Target, a GyrI-like small molecule binding domain-containing protein from Syntrophobacter fumaroxidans: MEPAAGVLVTTIDFKKQHKDLYRPPAGWPVLVDVPAMVFLMADGRGDPTKTPEFARTVETLFGIAYSLKSTFKKAGTFPDFVVPPLECLWWTDDSSSFSFRDLHSWRWTLMIRQPEHVEPVMVAEARKQLMVKKKDRALPDVRLEACEEGPAVQALHVGAYCDEHRTIEKMHALMMENGWIARGKHHEIYLNDPRRTVPEKLKTILRQPISRNE

Starting nanobody (VHH): QVQLVESGGGSVQAGGSLRLSCVASGDTDGLNIYGWFRQAPGKEREGVAALIWDLFQSYYADSVKGRFTVSLDNAKNTVYLQMNSLKPEDTALYYCAAARATFPFGISGGGWDYWGQGTQVTVSA

Predicted structure:
Amino acid sequence: MEPAAGVLVTTIDFKKQHKDLYRPPAGWPVLVDVPAMVFLMADGRGDPTKTPEFARTVETLFGIAYSLKSTFKKAGTFPDFVVPPLECLWWTDDSSSFSFRDLHSWRWTLMIRQPEHVEPVMVAEARKQLMVKKKDRALPDVRLEACEEGPAVQALHVGAYCDEHRTIEKMHALMMENGWIARGKHHEIYLNDPRRTVPEKLKTILRQPISRNE
Amino acid sequence: QVQLVESGGGSVQAGGSLRLSCVASGDTDGLNIYGWFRQAPGKEREGVAALIWDLFQSYYADSVKGRFTVSLDNAKNTVYLQMNSLKPEDTALYYCAAARATFPFGISGGGWDYWGQGTQVTVSA
């Protein structure tokens, strides 16, 4: 990391710097190569509509992200950044834990991408400050973790979450046409706030890492 | 509102293969979780395979891993169970099941919403 003077003036905005990853073409899924990225992460389990932990974890992640942003802006040591969209990895347990009787056993990792100058000690301090501010010592654990998905199929879904199957079908079709096999975890990037956006205007990037069958 | 009809059952000798089909009809929009279950005489119904379409994932009971494969032809609203290397202990009435999930909202119906009436598989020694 080099704290050059020009870098200190320029605000980091991942959506503008990585348009191929954050502005996929409408209508058709495409293959992308997803580089290593660093995220605030928090894990959980269960149906988000049935457990308050999901919503509480979202609030905690954004609380930490905005605390880090405020700290960097006041200090002037590192560039400011635009807090990027909420992301989530979705999966069920492996075969040893999968339950045919309880389909609400979803696992999730909620994530917010961070600039590379964020370090674990900064995240721990921001979480501690948030615990004091909210008077809540049982905030979800949040870690800083690097993740590299590599080759993936992604598509922009425009519309209600309940219609995602239509976009998912196109992703399956592209993978079948090319002999690509699903790998890793299903990844969603929520480009708008569902509390402020009518379902028909929601924009969600759907991403599935793949292995090529070569 | 959704009807599931299994077919493809029958009698086969040990070591043989069968392919079960399950056609979904009615209000099938948004169905994205499919399962196969079986019930042998005197036993409880057990899960065999599940396909979670929107997560690109399939799961199998340990007793059938490597022998059974679940798949979906979404254009035909048909889920399949390919059963290879069949054993007498696979003899059972096989049921198809389906559900809807909305991510991040999960399954609104609280589990498997729809069930077929079953198709018999008999494996002789």

The site comprised helical target residues between Tyr161 and Met175, strands bearing Trp90, Trp106 and Glu188, and neighbouring loops. The binder engaged it mainly through CDR2 and CDR3. All structures and binding effects were model predictions, and experiments might show otherwise. Numbering is sequential along each chain, not by an antibody scheme. Each variant mutated the best binder so far, called the template.

## Variant 1

With the starting design as the baseline, F56Y+F103Y+S108I lowered predicted affinity. In CDR2, Phe56 had occupied a largely hydrophobic target pocket formed by Ile168, Met171, His172, Met175, Ala182 and Gln208, whereas Tyr56 lost Ile168 and Met171. In CDR3, Tyr103 gave up packing on target Trp90 and Trp106, and position 108 remained unengaged. Either packing loss may have contributed.

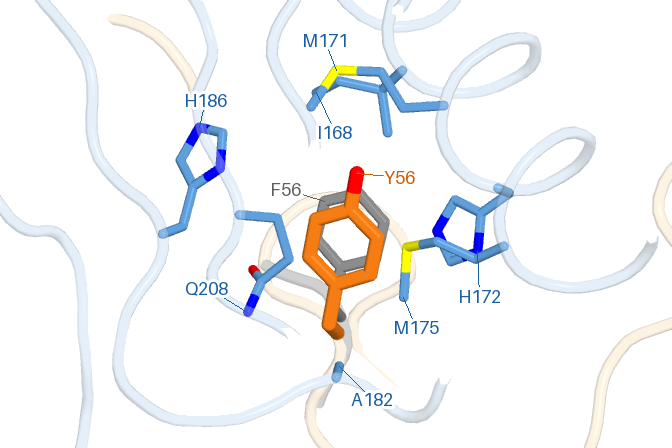
F56Y beside target Ile168, Met171, His172 and Met175, with the old side chain gray, the new one orange and target residues blue. Dashes in these pictures mark polar contacts in a single prediction; a bond that most other predictions lack is treated as absent in the text.

## Variant 2

Carrying F103Y+G110V, the binder was essentially unchanged in predicted binding. Here Tyr103 retained both target tryptophans and hydrogen-bonded to target Glu188, while CDR3 Val110 only grazed the surface. Binder Asp29 lost its hydrogen bond to target His165, possibly offsetting the new one.

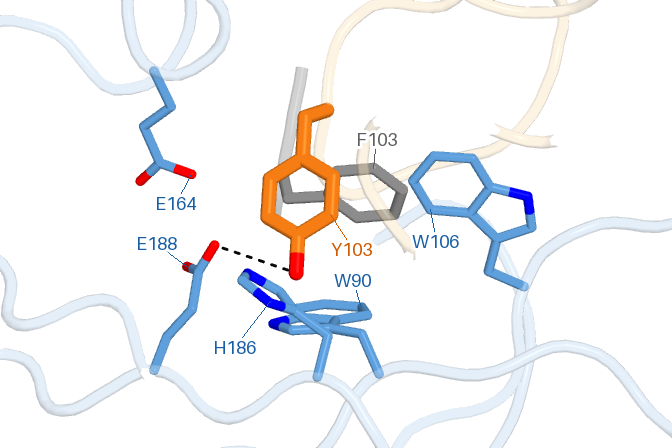
F103Y with target Trp90, Trp106 and Glu188.

## Variant 3

For G30T+F105P, modelled binding stayed about where it was. Thr30 in CDR1 had no stable partner. Phe105 in CDR3 had packed on target Thr49 and Tyr161, with a backbone hydrogen bond to Thr49, whereas Pro105 only brushed Glu164, His186 and Glu188. The contacts did not explain this tolerance.

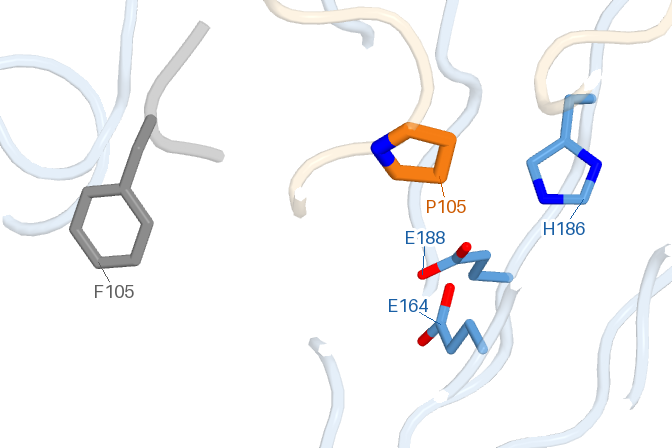
F105P near target Glu164, His186 and Glu188, with the old binder laid onto the new pose.

## Variant 4

What L55F+F103V+G110S produced was largely unaltered predicted binding. Phe55 in CDR2 matched leucine's packing on target Trp90, Trp106 and His186. The small Val103 lost both tryptophans and Ser110 made no lasting contact, suggesting that an aromatic ring at 103 was dispensable here.

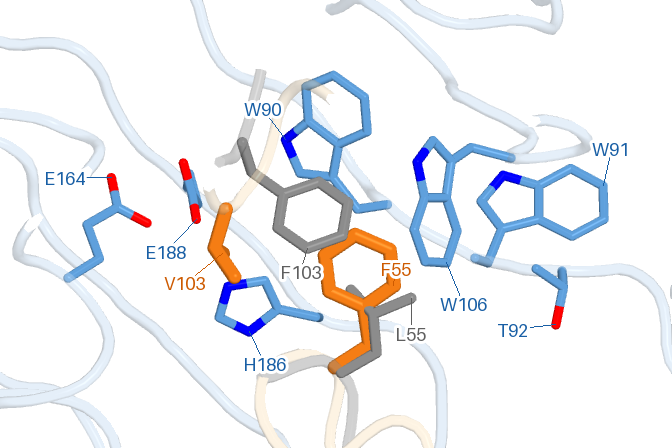
L55F and F103V with target Trp90, Trp106 and His186.

## Variant 5

I52Y+F56S+G106A yielded a binder predicted to grip the target less firmly than the template. Tyr52 in CDR2 kept target Phe98 but exchanged Trp106 for a hydrogen bond to the Leu103 backbone. Ser56 barely reached its pocket, and CDR3 Ala106 stayed peripheral. Lost hydrophobic burial was a plausible cause.

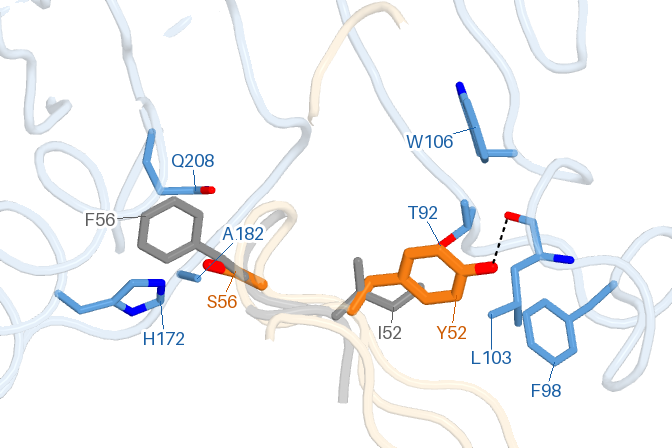
F56S and I52Y with target Phe98, Leu103, Trp106 and His172.

## Variant 6

Computationally, the binder carrying D29Y+A50S bound comparably to the template. In CDR1, Tyr29 replaced a salt bridge to target Arg166 with a hydrogen bond, added packing on His165 and removed a like charge near Asp163. Ser50 in CDR2 kept target Phe100 but lost Phe98. These changes may have balanced out.

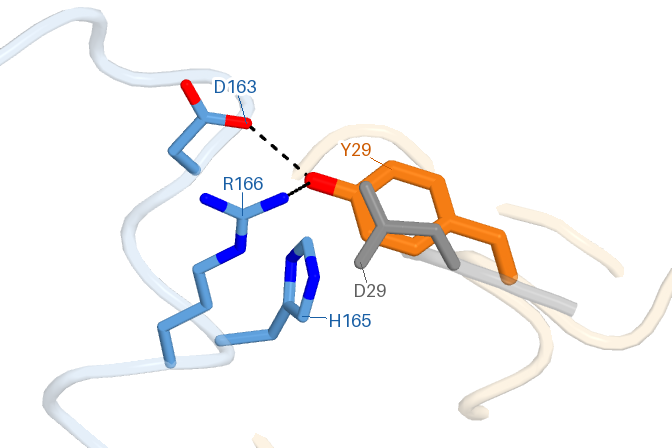
D29Y with target Asp163, His165 and Arg166.

## Variant 7

Against the template, F56P+G106L+G111S sharply lowered predicted affinity. No reliable pose emerged, so new contacts could not be assessed. Proline removed the pocket-filling ring at 56, and replacing two glycines may have restricted the CDR3 backbone.

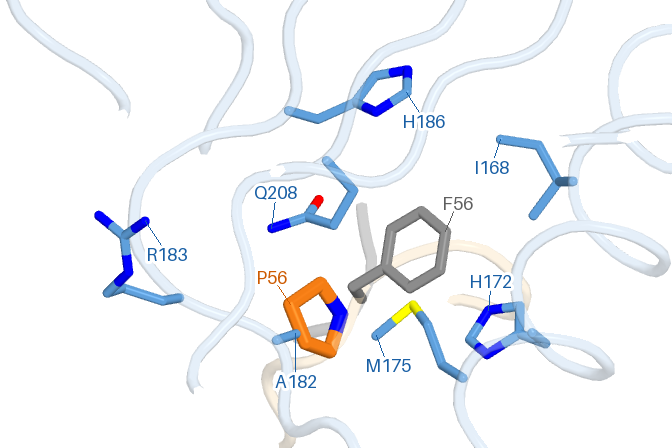
F56P near target Ile168, His172 and Met175, with the variant laid onto the template's pose.

## Variant 8

With G30S+I52T, the binder was impaired in predicted binding. Ser30 lost glycine's marginal contact with target His165. Thr52 retained target Trp106 but not Phe98, suggesting that a smaller, more polar side chain suited this aromatic surface less well.

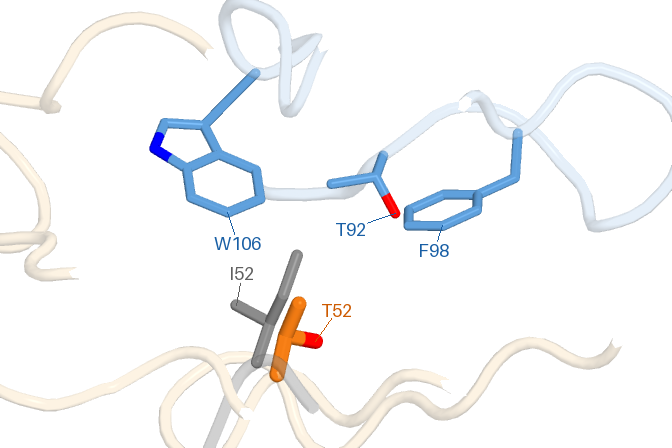
I52T with target Thr92, Phe98 and Trp106.

## Variant 9

In the case of F103H+G109D, modelled binding got better, and this variant became the template. His103 left the target tryptophans without finding a stable partner. Position 109 in CDR3, previously unengaged, now formed a salt bridge with target Lys50, and the binder backbone at 108 and 109 hydrogen-bonded to target His104. This loop anchoring may have helped, although neither mutation was tested alone.

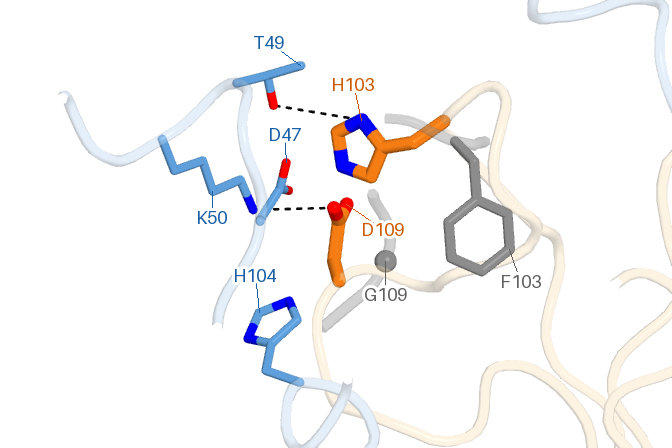
F103H and G109D with target Lys50 and His104, the old binder laid onto the new pose.

## Variant 10

F56S+Y59P produced weaker predicted binding. Ser56 hydrogen-bonded to target His172 and Gln208 but lost the pocket packing. Pro59 in CDR2 kept target Phe98 while forfeiting tyrosine's hydrogen bonds to Thr92, and binder Trp53 lost its bond to target Glu169. The new polar contacts apparently could not compensate.

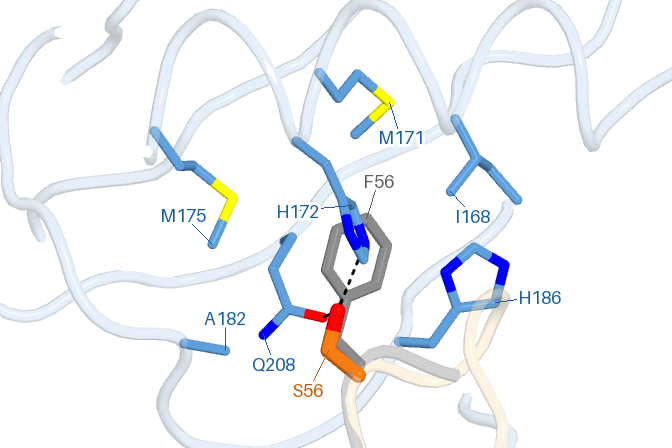
F56S with target Met171, His172, Met175 and Gln208.

## Variant 11

F56Y+Y59F+D109N gave a binder expected to grip the target about as firmly as the template. Tyr56 kept Ile168 and most of the target pocket. Phe59 lost the hydrogen bonds to target Thr92 but still packed on Phe98, and Asn109 lost the Lys50 salt bridge. Neither polar interaction therefore appeared essential.

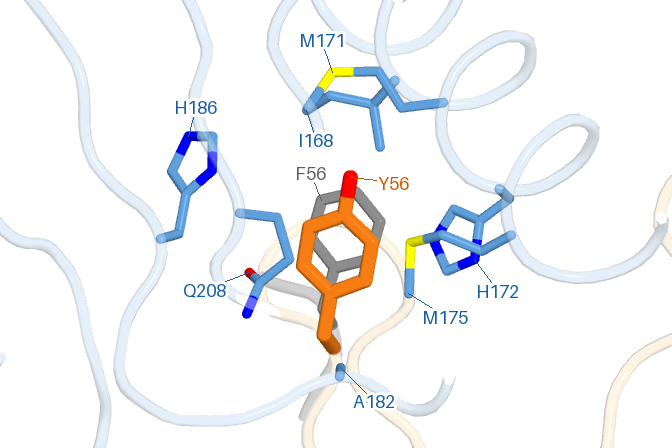
F56Y with target Ile168, His172, Met175 and Ala182.

## Variant 12

In the model, the F56L+P104Q+G110I binder compared very unfavorably with the template. Leu56 missed target Ile168 and Met171. Ile110 lost glycine's backbone hydrogen bonds to target Leu103 and His104. Replacing CDR3 Pro104 with glutamine added Trp90 packing and hydrogen bonds to target Glu164 and Glu188, which did not rescue the variant.

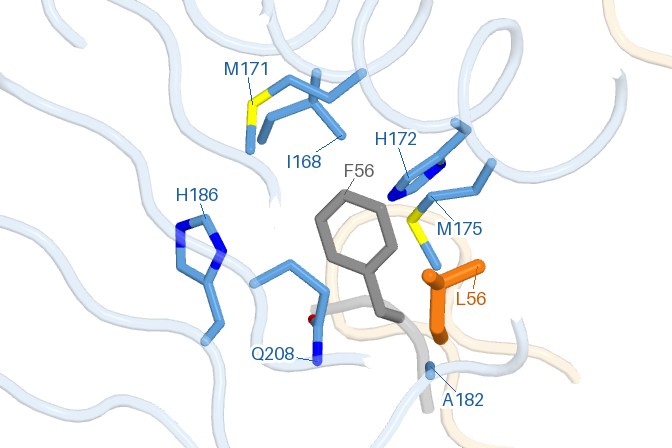
F56L with target Ile168, Met171, His172 and Met175.

## Variant 13

Relative to the template, F56L+G110N greatly reduced predicted affinity. Leu56 again missed target Ile168 and Met171, and Asn110 made no persistent contact. Because binder Pro104 was intact, the likely causes were an underfilled pocket, lost backbone bonding at 110, or both. Gly110 had tolerated substitution earlier, before it formed those bonds.

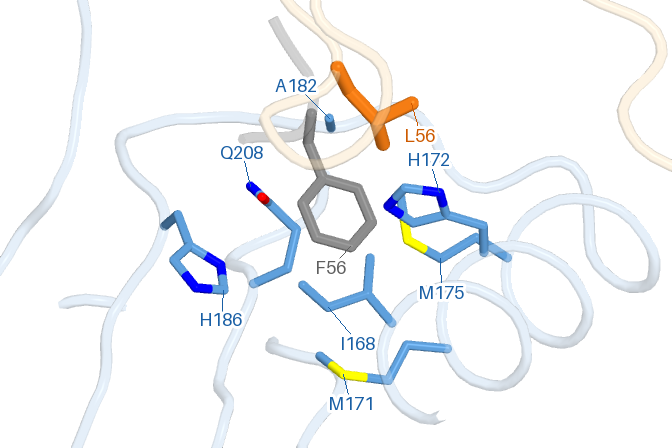
F56L with target His172, Met175 and Ala182.

## Variant 14

Carrying D54I+S108G, the binder was improved in predicted binding and became the template. Ile54 in CDR2 kept aspartate's packing on target His165 and Ile168 and added Trp106, plausibly suiting these nonpolar neighbours better than a charge. Gly108 moved its backbone hydrogen bond from target His104 to Lys50, and binder Ile107 gained one to target Asp47. Either mutation could have been responsible.

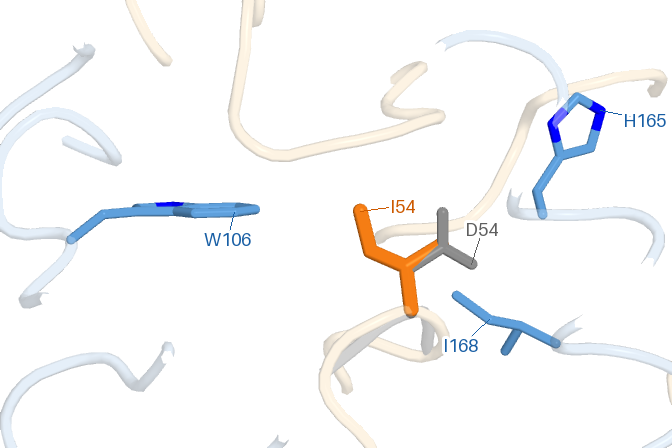
D54I with target Trp106, His165 and Ile168.

## Variant 15

With S58T+A99V+D109G, modelled binding got better, and all three mutations were retained. Positions 58 (CDR2) and 99 (CDR3) had no stable target contact before or after. Asp109 had already lost its salt bridge, and glycine also dropped the backbone bond to target His104. Elsewhere, binder Ala50 and Tyr59 regained target Phe98, and binder Thr102 formed a backbone hydrogen bond with target His165. The benefit may thus have been indirect, through loop positioning.

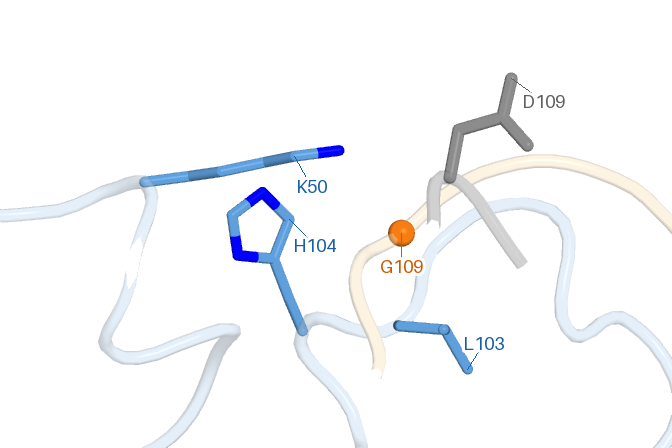
D109G with target Lys50, Leu103 and His104.

## Best design and target preferences

Variant 15 was the best overall, with a confidently modelled interface and far better predicted binding than the starting design. It carried D54I+S58T+A99V+F103H+S108G, position 109 having reverted to glycine.

Final sequence: QVQLVESGGGSVQAGGSLRLSCVASGDTDGLNIYGWFRQAPGKEREGVAALIWILFQTYYADSVKGRFTVSLDNAKNTVYLQMNSLKPEDTALYYCAAVRATHPFGIGGGGWDYWGQGTQVTVSA

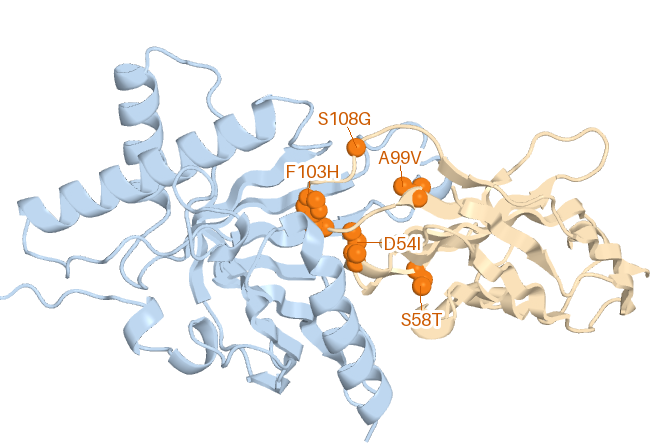
The final complex, with the target pale blue, the binder pale orange and side chains differing from the start as orange spheres.

Although no mutation was tested alone, the predictions favored a hydrophobic CDR2 with an aromatic ring at 56, preferably phenylalanine, against target Ile168, Met171 and Met175. They also favored Ile52 on target Trp106, Ile54 on Ile168, leucine or phenylalanine at 55 on Trp90, and an aromatic residue at 59 on Phe98. Binder Trp53 and framework Asn74, never varied, hydrogen-bonded to target Glu169.

In CDR3, the favored arrangement placed Thr102 and His103 against the target helix around Cys162, Pro104 and Phe105 on target Trp90, and glycines at 108 to 110. Positions 29, 103 and 105 tolerated varied chemistry, and no charge was needed at 109. The predictions argued against serine, proline or leucine at 56, threonine or tyrosine at 52, and replacing Gly110 where its backbone bonded to the target.